Designing a minibinder for a CheY-like receiver domain

A protein surface that mixes oily side chains with charged and hydrogen-bonding groups poses a chemical problem. A binder has to cover the oily parts closely while leaving the polar ones with either a partner or water. Here that surface belongs to a CheY chemotaxis protein, or CheY-like receiver domain, from Primorskyibacter, and the binder is a 63-residue miniprotein. All structures and binding effects below are computed predictions, not experimental observations.

Target sequence: MKKIIVVDDDATTRYMMSELLDTMGYECECVANGMACIALLRTYPENYSMVLMDIHMPGVTGLDTVSYIRTLEEDPPRSIPIVAITADSNFHARRTVQHYGLNDVLPKPVDMAQLSTTLKTYLGKAA

Starting binder: MSDKKISLNAAISIVHDFVKANPGDPEAVKYLVENMESYLGSDVTVDEFRAAAEEVMKKYKER

Predicted complex (target, then binder):
Amino acid sequence: MKKIIVVDDDATTRYMMSELLDTMGYECECVANGMACIALLRTYPENYSMVLMDIHMPGVTGLDTVSYIRTLEEDPPRSIPIVAITADSNFHARRTVQHYGLNDVLPKPVDMAQLSTTLKTYLGKAA
Amino acid sequence: MSDKKISLNAAISIVHDFVKANPGDPEAVKYLVENMESYLGSDVTVDEFRAAAEEVMKKYKER
């Protein structure tokens, strides 16, 4: 029903994430940058359940994208769950997560068990 | 004064305008943004960005 938005500038990562999510029974919309993510959320505010966001993208960063989403006047999509995916070990601190308006952080490479747990946490709860 | 670098907010607003013209087509959003991402962080003006987006959407509709 509702899709997960995957934001990553690397096509191999987008493909891998799409396959992982499909294996778990989730549909996704994969986009290459934060601008596309914001455009989808603003245009189709009821179509998406969660954002998986690579925060280290060239140009407009994932953090800029999160900040934009969190300042939107409409909800949905302002409160949509956003989970960062990063190879940067500096982002795994929980205080950093809340500081940037993120709900959680997953390391790269994405572990299927960790991803499954995270999806259940944010999609299995009543909004 | 003549060189206004496009902001993230202006770029998103322009993209959103074109997407609204193609309701129910997330592929249009992906196509447009994939072809426009190189302009983010460059010295293009709002008018230049919009003109480029118009050309991209013309190509999309010709597919």

Each step edits the baseline, meaning the best design so far. Residues belong to the binder unless marked as the target's.

Problem: The starting design has no reliably modelled position on the target, so V33, in helix 2, has no contacts to assign. What does V33->A do?

Solution: Predicted binding is far stronger, and this design becomes the baseline. A33 rests against target M35 and A36. The helices probably approach so closely here that a methyl group fits where branched valine does not.

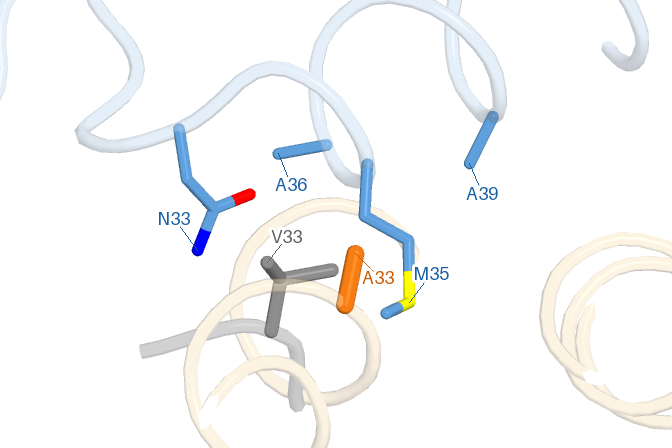
Close-up of V33->A near target N33, M35, A36 and A39, with the old side chain gray, the new one orange and target residues blue. Only one of the repeated predictions is pictured each time, with dashes for its possible hydrogen bonds; the description keeps to bonds found in a majority of the models.

Problem: Loop residue D25 hydrogen-bonds through its backbone to target Y44. How does D25->S fare?

Solution: It ranks about the same, and the baseline stays. S25 makes the same bond, which plausibly depends little on the side chain. Elsewhere, E34 gains contact with target A36, while V29 and K30 lose some packing.

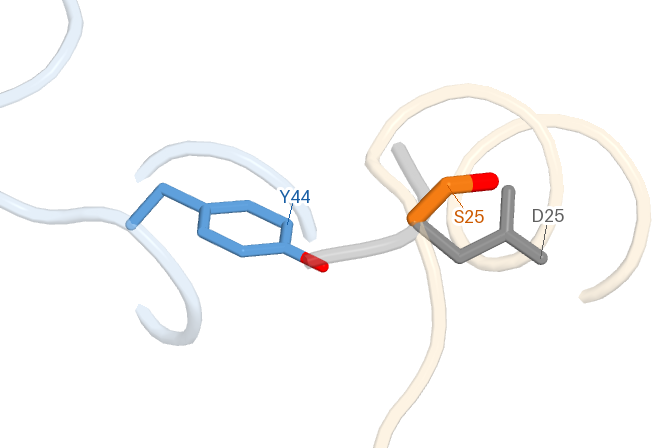
Close-up of D25->S beside target Y44.

Problem: N9, in helix 1, lies against target Y68 and hydrogen-bonds to it. What follows from N9->D?

Solution: Predicted binding is essentially unchanged, so the edit is set aside. D9 keeps both interactions. Aspartate and asparagine are similar in shape, and either can accept a hydrogen bond from a tyrosine hydroxyl.

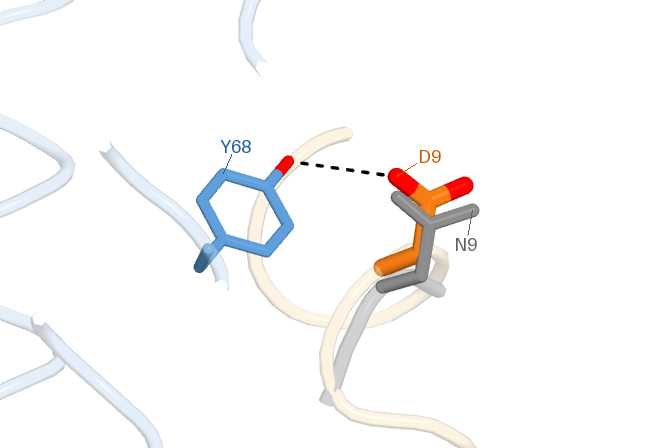
Close-up of N9->D beside target Y68.

Problem: V19, in helix 1, touches target T43. What is the effect of V19->Y?

Solution: The edit is predicted to weaken binding and is dropped. Y19 still touches target T43, and E37 gains a hydrogen bond to target N33, so the contacts do not explain the decline.

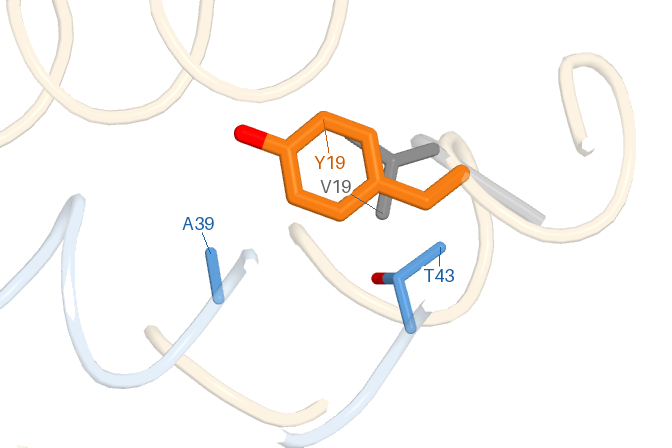
Close-up of V19->Y near target A39 and T43.

Problem: L8, in helix 1, nestles against target V60 and Y68. What happens with L8->E?

Solution: This variant is expected to be a weaker binder and is not kept. E8 gives up both contacts and sits near the negative charge of target D64, while N9 loses its hold on target Y68. Lost hydrophobic packing and charge repulsion are the likely causes.

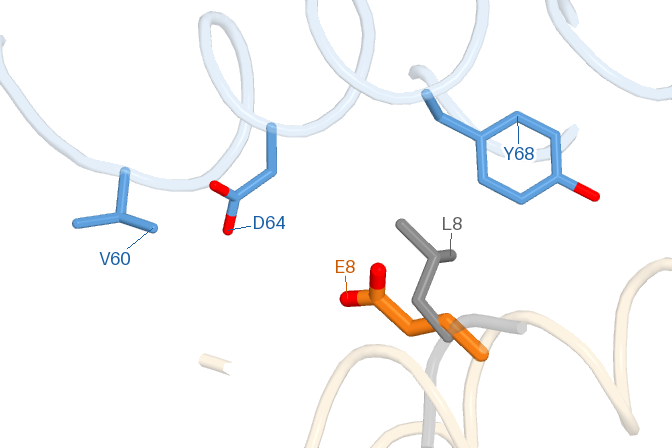
Close-up of L8->E near target V60, D64 and Y68.

Problem: K30, in helix 2, packs against target E29, V31 and L40, forms a salt bridge with that glutamate and hydrogen-bonds to the backbone of target C30. N9 and D25 bond to target Y68 and Y44, respectively. How do N9->D, D25->S and K30->I perform together?

Solution: The combination ranks better, and all three edits enter the baseline. I30 gives up the polar bonds but stays against target V31 and L40. D9 holds target Y68, and S25 only grazes target Y44. Isoleucine may suit its oily neighbours better than lysine does. However, although the other two edits changed little singly, K30->I is not tested alone, so the gain belongs to the set.

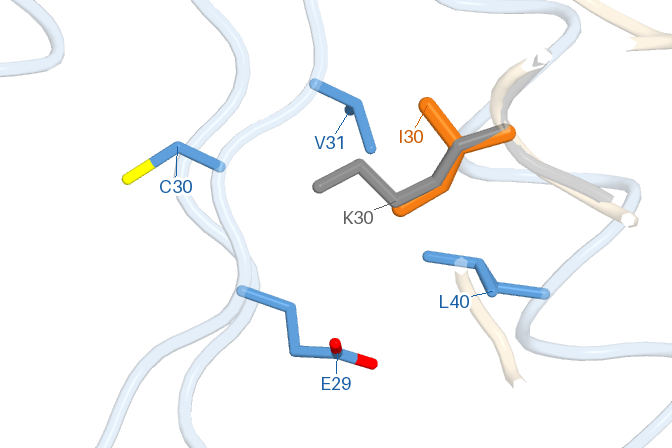
Close-up of K30->I near target E29, C30, V31 and L40.

Problem: A33 sits against target M35 and A36. What does A33->F bring?

Solution: Predicted binding is much weaker, and alanine stays. F33 keeps both contacts and reaches target A39, but E37 loses a hydrogen bond to the backbone of target V60. As with valine, the side chain is probably too large to let the helices settle together.

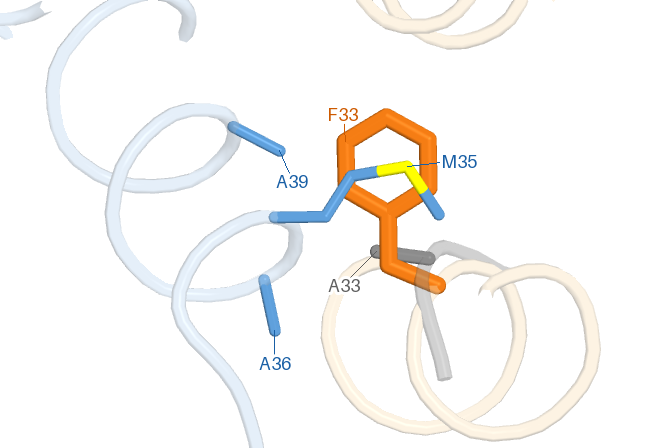
Close-up of A33->F near target M35, A36 and A39.

Problem: D9 bonds to target Y68, and E34, in helix 2, to the backbone of target A32. E37 touches target N33, M35 and V60, hydrogen-bonding to the asparagine and to the valine's backbone. What comes of D9->Y, E34->Y and E37->T?

Solution: The trio ranks far worse and is discarded. Y9 and Y34 touch the same partners without hydrogen bonds, and T37 retains only the bond to target N33. L8, I12 and I30 each lose some packing too. The combined loss of bonds and fit probably matters, though no single edit can be blamed.

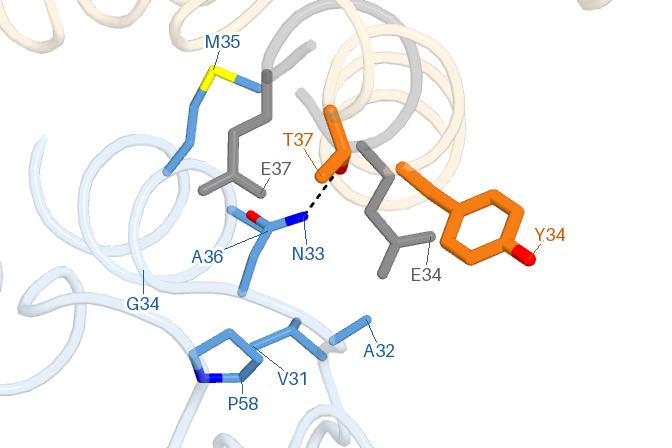
Close-up of E37->T and E34->Y near target A32, N33, M35 and neighbouring residues.

Problem: H16, in helix 1, lies against target R42 and T43. A33 meets target M35 and A36, and E34 bonds to the backbone of target A32. How do H16->L, A33->K and E34->D fare?

Solution: They are predicted to weaken binding greatly and are not carried forward. The model no longer places the binder with confidence. A long, charged lysine at position 33 is a reasonable suspect, given the results with valine and phenylalanine, but the other edits may contribute.

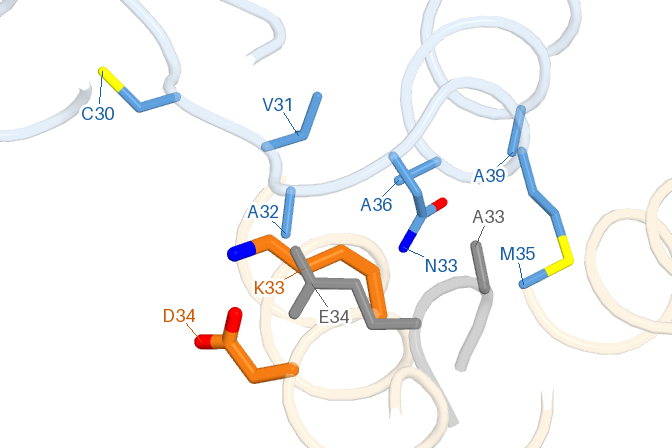
Close-up of A33->K and E34->D near target A32, N33, M35, A36 and A39.

Problem: S38, in helix 2, makes no consistent contact with the target. What does S38->D do?

Solution: The variant is expected to be a far weaker binder, and S38 stays. No dependable binding pose emerges. Contacts offer no explanation, although aspartate might disturb the binder's own helix.

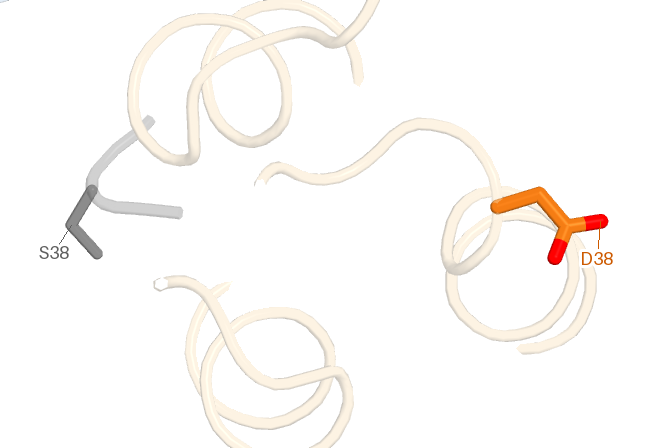
Close-up of S38->D overlaid on the baseline's pose, with no target residue near enough to draw.

Problem: V29, in helix 2, is surrounded by target A39, L40, T43 and Y44. What is the result of V29->L?

Solution: It ranks worse, so valine remains. L29 touches the same residues, but V19 parts from target T43 and E37 loses its bond to target N33. The longer side chain may overfill this hollow and shift its neighbours.

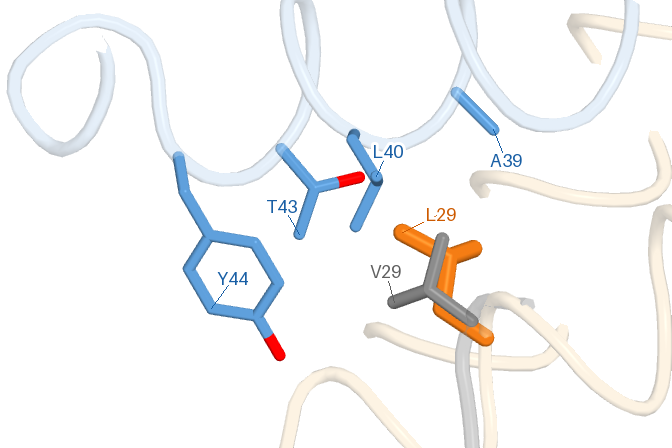
Close-up of V29->L among target A39, L40, T43 and Y44.

Problem: Loop residues K4 and P23, along with F18 in helix 1, have no lasting target contacts. What happens with K4->E, F18->V and P23->G?

Solution: Predicted binding is stronger, and the baseline takes all three edits. None of the new residues engages the target either. K20 now touches target T43 in place of V19, and E34 gains packing on target A32, while E37 loses its bond to target N33. The binder's shape may have adjusted, but the contacts identify no clear cause.

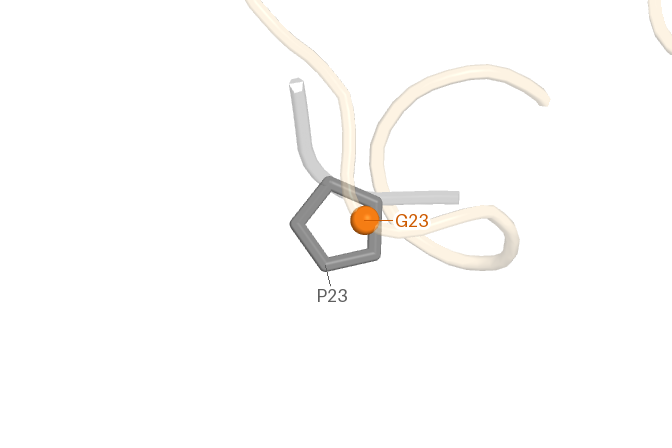
Close-up of P23->G, with no target residue near enough to draw.

Problem: L8 covers target V60 and Y68, V19 just brushes target Y44, and E37 rests on target N33 and M35. How do L8->P, V19->I and E37->Q compare with the baseline?

Solution: This set is predicted to weaken binding and is left behind. P8 has no stable contact, I19 skims target A39 and T43, and Q37 keeps only target N33. D9 loses its bond to target Y68, and I12 parts from target M35 and A39. Proline may distort helix 1, though its effect is not isolated.

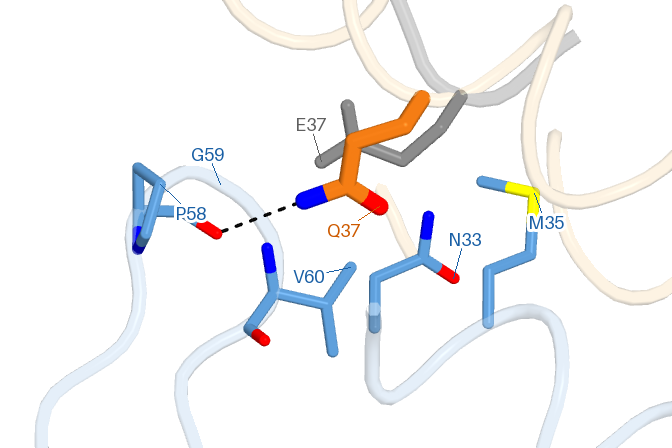
Close-up of E37->Q near target N33, M35, P58, G59 and V60.

Problem: I12, in helix 1, fits against target M35, I38, A39 and R42. K20 touches target T43, and E34 packs against target A32 and bonds to its backbone. What follows from I12->F, K20->T and E34->F?

Solution: Predicted binding is much weaker, so the baseline stands. F12 exchanges target A39 for Y68, and L8 loses target V60. T20 and F34 make only glancing contacts. Crowding at position 12 and the missing backbone bond are both plausible causes, which this step cannot separate.

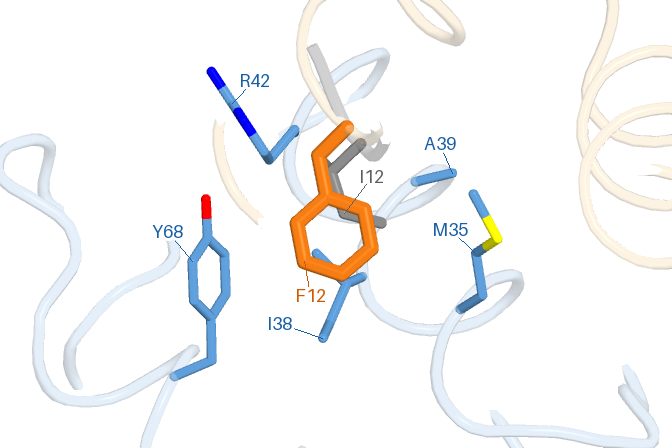
Close-up of I12->F near target M35, I38, A39, R42 and Y68.

Problem: The binder's L40, in a loop, leans on target M35. What does L40->F do?

Solution: The design ranks worse, and leucine is retained. F40 also reaches target V60, and E37 regains its bond to target N33, but G24 loses a backbone hydrogen bond to target Y44. The ring may tilt the binder, gaining contact at one end at the expense of the other.

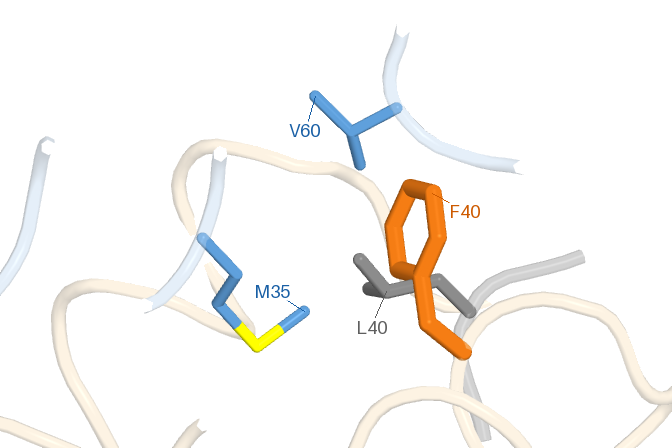
Close-up of the binder's L40->F near target M35 and V60.

Problem: H16 now both touches and hydrogen-bonds to target T43. What is the effect of H16->K?

Solution: Predicted binding stays about level, and the edit is not adopted. K16 still touches target T43 but loses the bond and brings a positive charge near target R42. D9 gains a salt bridge to that arginine, which may offset the cost.

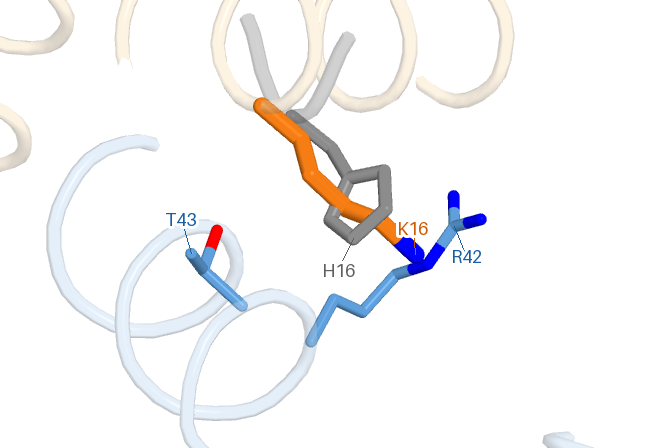
Close-up of H16->K near target R42 and T43.

Problem: S13, in helix 1, hydrogen-bonds to target R42. G41 in a loop and E62 in helix 3 make no regular target contact. How do S13->D, G41->S and E62->A fare?

Solution: They rank about even with the baseline, which stays. D13 forms a salt bridge with target R42, S41 and A62 remain out of contact, and G24 loses its bond to target Y44. The salt bridge may add little over the hydrogen bond it replaces, or the other changes may mask a gain.

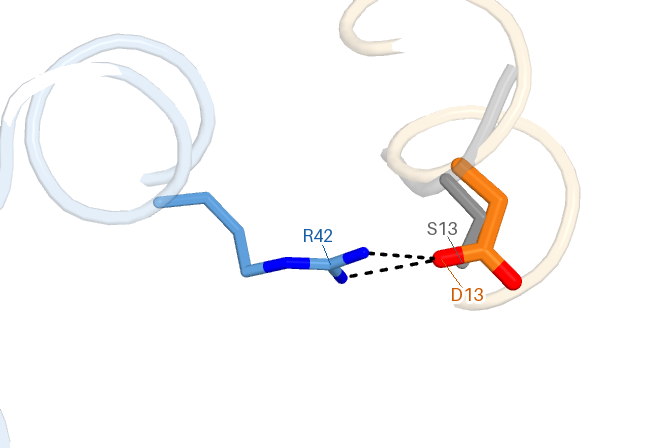
Close-up of S13->D beside target R42.

The best design overall is the one from step 12, carrying K4->E, N9->D, F18->V, P23->G, D25->S, K30->I and V33->A. It ranks far better than the start, and its interface is predicted with confidence.

Final binder: MSDEKISLDAAISIVHDVVKANGGSPEAVIYLAENMESYLGSDVTVDEFRAAAEEVMKKYKER

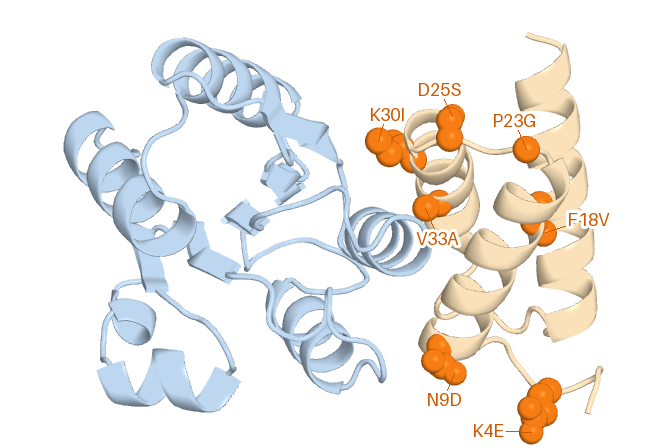
The whole final complex, with the target pale blue, the binder pale orange and side chains that differ from the start as orange spheres.

For this target, the predictions favor closely fitted aliphatic side chains along the helix that carries target M35, A36 and A39. The clearest preference is for tiny alanine at binder position 33. Around it, the favored design places valine at 29 against target A39, L40, T43 and Y44, isoleucine at 30 against target V31 and L40, and leucine at 8 over target V60 and Y68. Binder I12, L40 and F49 gather around target M35.

Polar groups complete the modelled interface: aspartate or asparagine at 9 for target Y68, serine or aspartate at 13 for target R42, and histidine at 16 for target T43, with lysine tolerated there. Binder E34 bonds to the backbone of target A32, E37 lies against target N33 and M35, and the backbone at 24 and 25 holds target Y44.

The predictions argue against extra bulk at binder positions 19, 29, 33 and 40, a negative charge at 8 beside target D64, and aspartate at 38. They favor a snug fit over simply touching more of the target.